Biochemist: The target is an isochorismatase family protein from Lachnospiraceae, possibly a single domain of it.

Target sequence: MGLDYLREKGKDTVIIVGLQTDYCIDATVKCGFEHGLKMIVPANTNSTIDNKYMTAENSYRYYNEFMWNGRYAECISFEKTLELINR

Starting nanobody, numbered sequentially: QVQLQESGGGLVQPGGSLRLSCAASGRGFSFYAISWFRQAPGKEREFVATAFLRTPNTFYADSVQGRFTVSRDNAKNTVYLQMNSLKPEDTAVYYCAILALDSDGYVDLYWGQGTQVTVSS

Structural biologist: All the structures and binding outcomes here come from computation, not measurement.

Biochemist: What happens with the binder's Val107 to Glu, in CDR3?

Structural biologist: Predicted affinity falls. Val107 lies against the target's Leu6, Arg7 and Glu8, with a backbone-to-backbone hydrogen bond to Arg7. The variant has no reliable docked position, perhaps because a negative charge sits poorly beside Leu6 and Glu8.

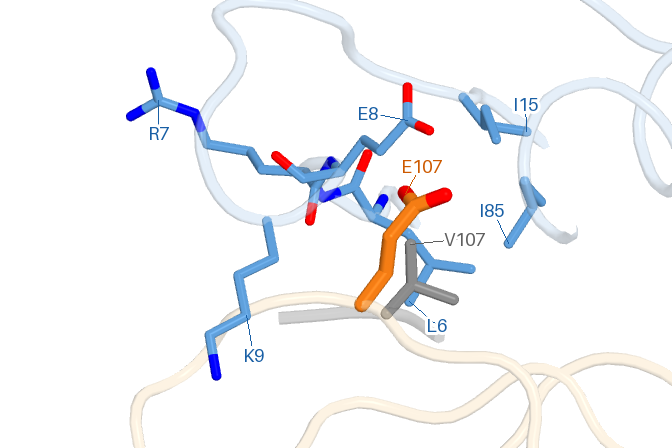
Val107 to Glu near the target's Leu6, Arg7 and Glu8, with the old side chain gray, the new orange and target residues blue. Dashes in these pictures mark polar contacts in a single prediction; the text follows the consensus of the predictions, so the two can differ.

Biochemist: And Leu99 to Gly, in the same loop?

Structural biologist: That is predicted to diminish binding. Leu99 covers the target's Phe78 and Leu82, and with glycine the complex becomes uncertain. Removing the side chain probably leaves a hydrophobic gap.

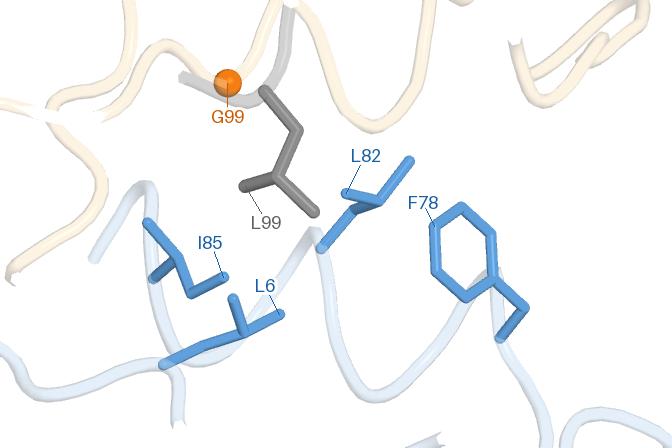
Leu99 to Gly, overlaid on the earlier pose, by the target's Phe78 and Leu82.

Biochemist: What about Tyr32 to Trp in CDR1?

Structural biologist: The substitution is predicted to be harmful. Tyr32 rests on the target's Leu6, whereas the tryptophan variant cannot be placed with confidence. The larger ring may not fit.

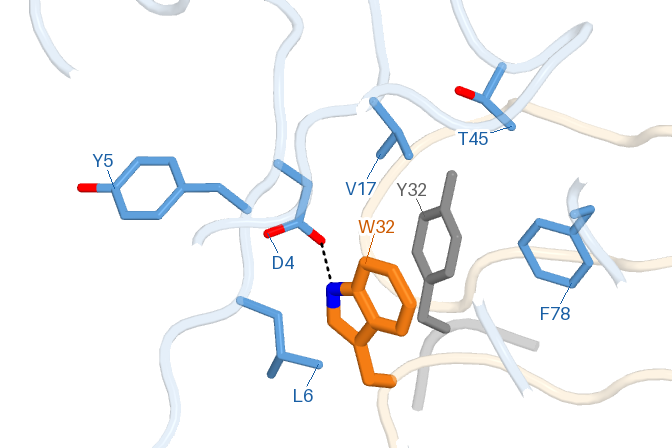
Tyr32 to Trp near the target's Asp4, Tyr5 and Leu6.

Biochemist: How does Ser30 to Arg, also in CDR1, fare?

Structural biologist: Predicted affinity rises, and this becomes the running best. Serine makes no lasting contact, but arginine forms a salt bridge with the target's Asp4, and the binder's Tyr32 gains a hydrogen bond to that aspartate. A long, positive side chain seems well suited to reaching it.

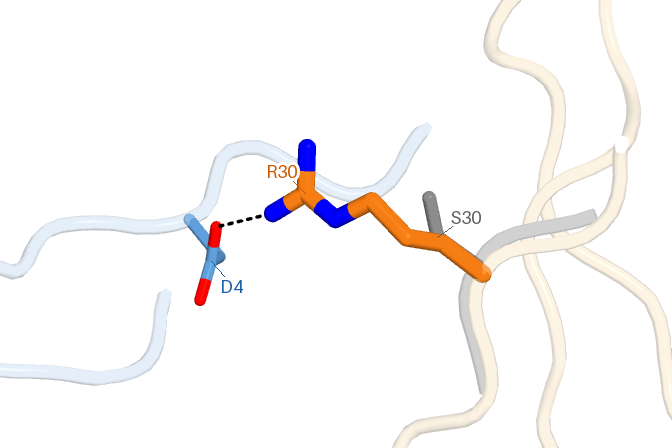
Ser30 to Arg with the target's Asp4.

Biochemist: With Arg30 in place, what does Tyr106 to Leu do?

Structural biologist: It is predicted to diminish binding. This CDR3 tyrosine lies along the target's Glu8 and Lys9, while leucine keeps no consistent contact. The binder shifts, and its Leu99 leaves the target's Leu82, so the ring may help hold the orientation.

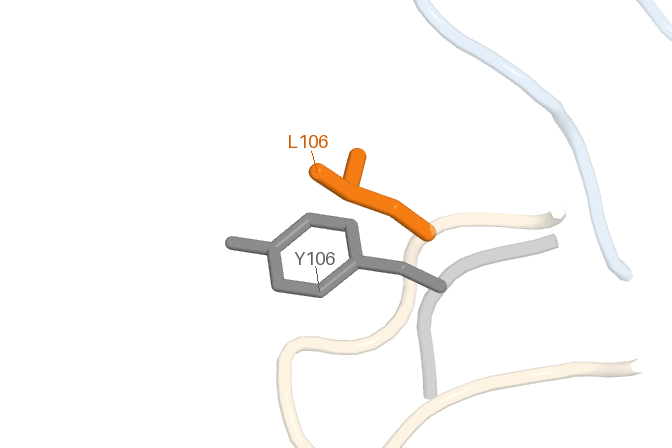
Tyr106 to Leu, with the old binder overlaid on the new pose and no target residue near enough to draw.

Biochemist: And Leu101 to His in CDR3?

Structural biologist: Predicted affinity falls sharply. Leu101 touches the target's Leu6, and histidine leaves the binding arrangement unresolved. A polar ring is probably a poor partner for that nonpolar side chain.

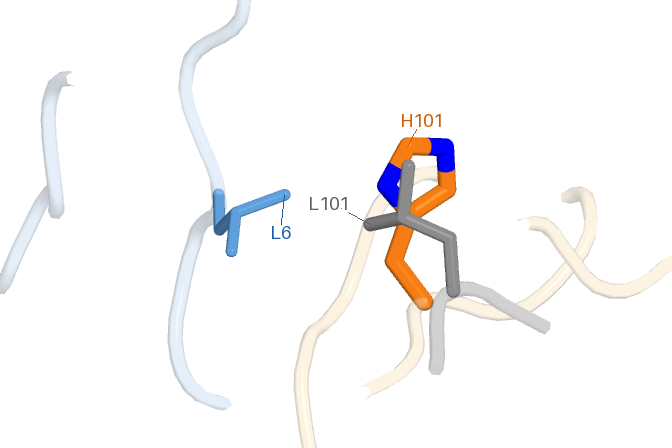
Leu101 to His beside the target's Leu6.

Biochemist: What comes of Tyr106 to Gln?

Structural biologist: It is predicted to be very harmful. Where tyrosine meets the target's Glu8 and Lys9, glutamine yields no dependable model of the complex. A flexible amide may be unable to replace the ring's broad surface.

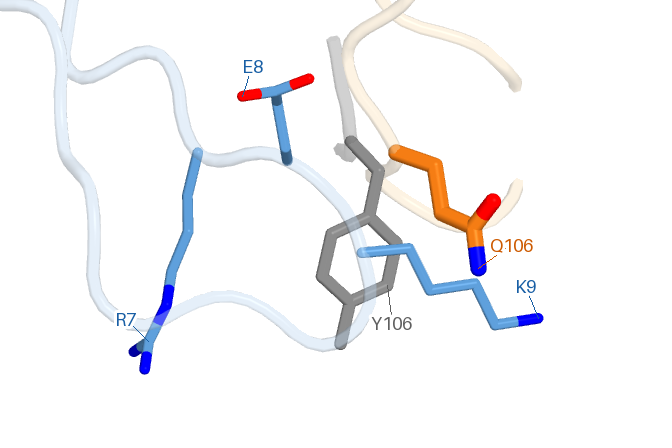
Tyr106 to Gln, overlaid on the earlier pose, near the target's Arg7, Glu8 and Lys9.

Biochemist: Over in CDR2, how about Phe59 to Met?

Structural biologist: Predicted affinity is essentially unchanged, so Phe59 stays. Both side chains sit against the target's Asn44 and Phe78, suggesting that hydrophobic bulk matters more here than aromaticity.

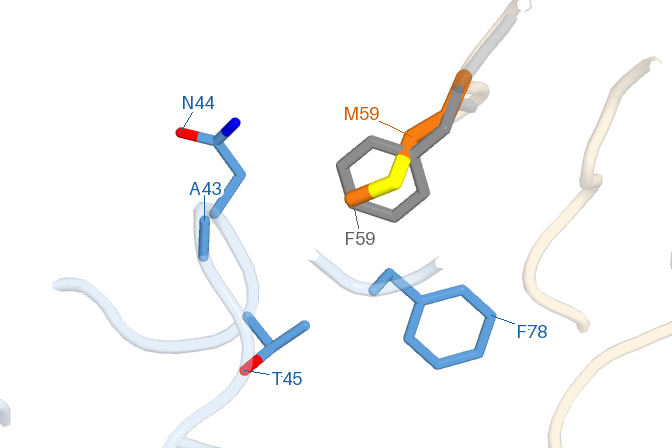
Phe59 to Met by the target's Asn44, Thr45 and Phe78.

Biochemist: What does Gly105 to Lys do in CDR3?

Structural biologist: It is predicted to diminish binding greatly. Gly105 only grazes the target's Arg7, and the lysine variant has no trustworthy placement. So light a contact explains little; the loop may need glycine's flexibility, or lysine may repel Arg7.

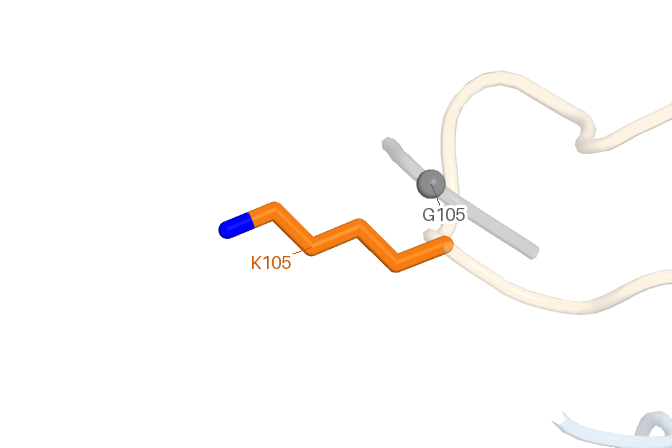
Gly105 to Lys, with no target residue within drawing range.

Biochemist: And Tyr32 to Phe?

Structural biologist: This is predicted to boost binding, and it joins Arg30 in the running best. Phenylalanine gives up the hydrogen bond to the target's Asp4 but still leans on Asp4 and Leu6. The binder's framework Phe47 also gains contact with the target's Leu82. Apparently nonpolar fit counts for more here than the hydroxyl.

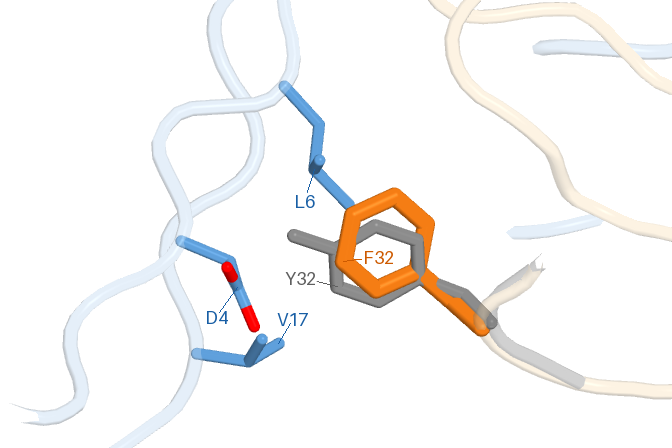
Tyr32 to Phe among the target's Asp4, Leu6 and Val17.

Biochemist: On that background, what about Tyr106 to Glu?

Structural biologist: It is predicted to be harmless but no gain, so tyrosine stays. The ring's contacts with the target's Glu8 and Lys9 give way to a like charge near Glu8, and the binder repositions. Its Arg30 now hydrogen-bonds to the target's Tyr5 backbone, and Phe32 reaches Tyr5 and Ile15. Meanwhile its Phe47 leaves Leu82, Arg54 loses a salt bridge to Asp4, and Asn57 loses a hydrogen bond to the Asn44 backbone. The gains may offset the losses.

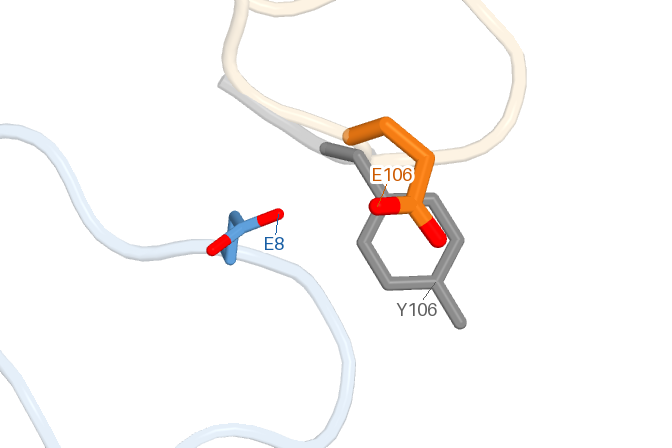
Tyr106 to Glu near the target's Glu8, with the old binder overlaid on the new pose.

Biochemist: How does Thr50 to Gln in CDR2 turn out?

Structural biologist: Predicted affinity falls steeply. Thr50 sits against the target's Phe78, and with glutamine the docking is uncertain. A longer polar side chain probably crowds this hydrophobic patch.

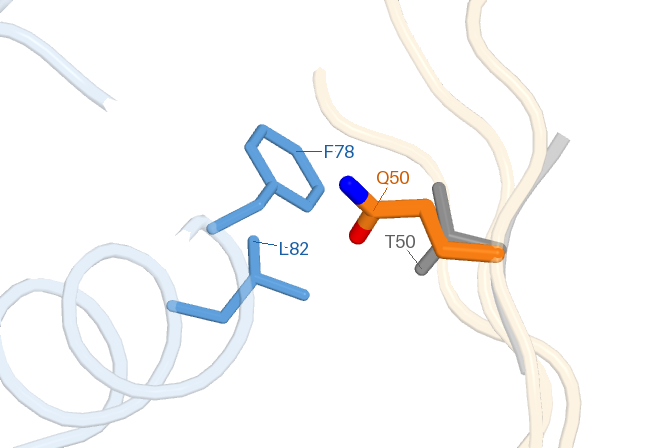
Thr50 to Gln, overlaid on the earlier pose, by the target's Phe78 and Leu82.

Biochemist: What about Phe32 to Ile?

Structural biologist: It is predicted to be helpful, and Ile32 enters the running best. Isoleucine keeps the contacts with the target's Asp4 and Leu6. Elsewhere, the binder's Arg54 loses its salt bridge to Asp4, Tyr106 leaves Glu8, Trp111 loses a hydrogen bond to Asn86, and Asp108 approaches the similarly charged Glu8. Those changes don't explain the gain, though the series at position 32 suggests that a compact, nonpolar side chain fits best.

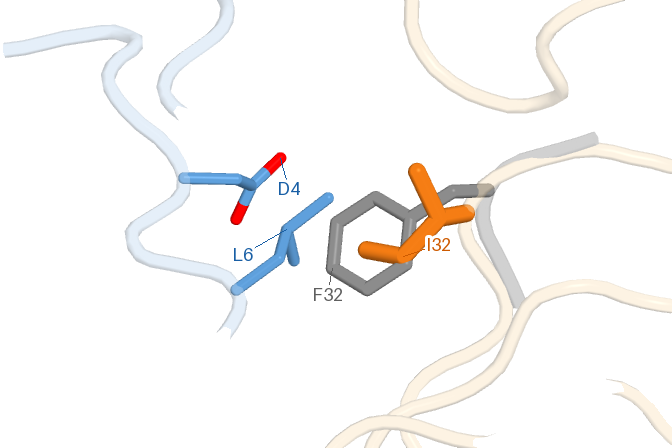
Phe32 to Ile against the target's Asp4 and Leu6.

Biochemist: And Tyr106 to Arg?

Structural biologist: That is predicted to diminish binding severely. Tyrosine now touches just the target's Lys9, and arginine gives no convincing bound arrangement. Repulsion from Lys9 could contribute, but neutral replacements also fare poorly, so charge is unlikely to be the whole story.

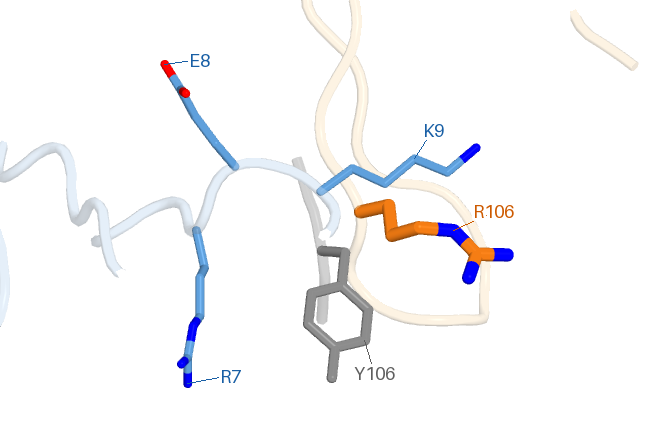
Tyr106 to Arg near the target's Arg7, Glu8 and Lys9.

Biochemist: What follows from Asp108 to Thr in CDR3?

Structural biologist: A large fall in predicted affinity. Threonine removes the like charge near the target's Glu8 but finds no stable partner. The binder's Tyr106 regains Arg7 and Glu8, while its Phe47 loses Leu82. These contacts hardly account for so large a drop; aspartate may help shape the loop.

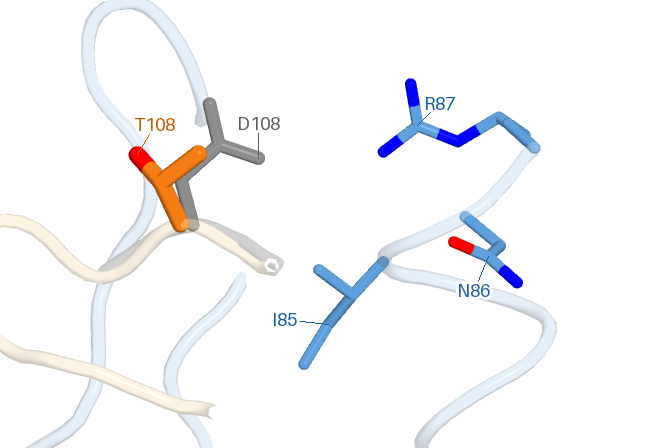
Asp108 to Thr near the target's Ile85, Asn86 and Arg87.

Biochemist: And Arg30 to His?

Structural biologist: Predicted affinity holds about level, and Arg30 is kept. A hydrogen bond to the target's Asp4 replaces the salt bridge, suggesting that a polar partner reaching Asp4 can do without a full charge.

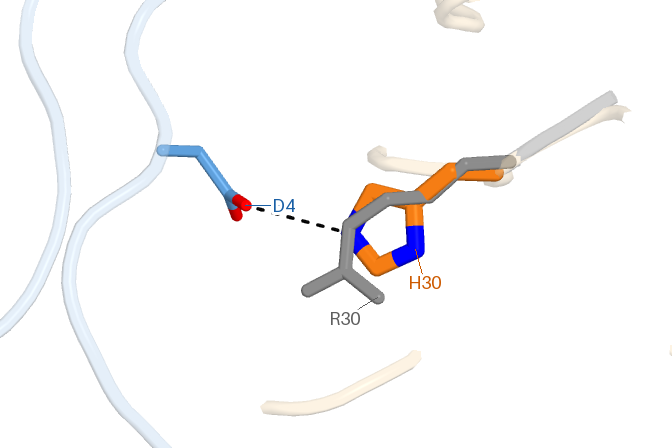
Arg30 to His with the target's Asp4.

Biochemist: Which design is best overall?

Structural biologist: The one carrying Ser30 to Arg and Tyr32 to Ile. Its interface is modelled with confidence, and it is predicted to bind much better than the starting nanobody.

Its sequence: QVQLQESGGGLVQPGGSLRLSCAASGRGFRFIAISWFRQAPGKEREFVATAFLRTPNTFYADSVQGRFTVSRDNAKNTVYLQMNSLKPEDTAVYYCAILALDSDGYVDLYWGQGTQVTVSS

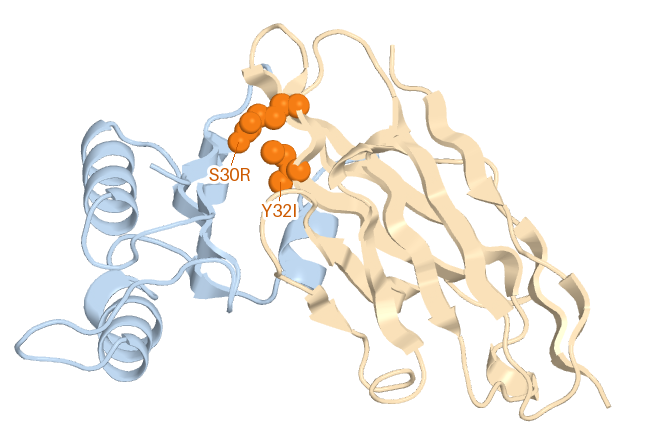
The final complex, with the target pale blue, the binder pale orange and side chains that differ from the start as orange spheres.

Biochemist: So what does this target want from a binder?

Structural biologist: The predictions favor hydrophobic cover over two areas. Around the target's Phe78 and Leu82, that comes from the binder's Leu99, a small Thr50, and Phe or Met at 59, supported by the untested Phe37, Phe47, Phe52 and Leu109. Around the target's Leu6, it comes from Leu101, a compact Ile32, and Val107, whose backbone also pairs with Arg7. The target's Asp4 is best met by Arg or His at binder position 30.

In CDR3, the predictions favor keeping Gly105, Tyr106 and Asp108, although Glu at 106 is tolerated with a shifted pose. They argue against tryptophan at 32, stripping the side chain at 99, the polar or charged replacements tried at 50, 101 and 107, and positive charge at 105 or 106.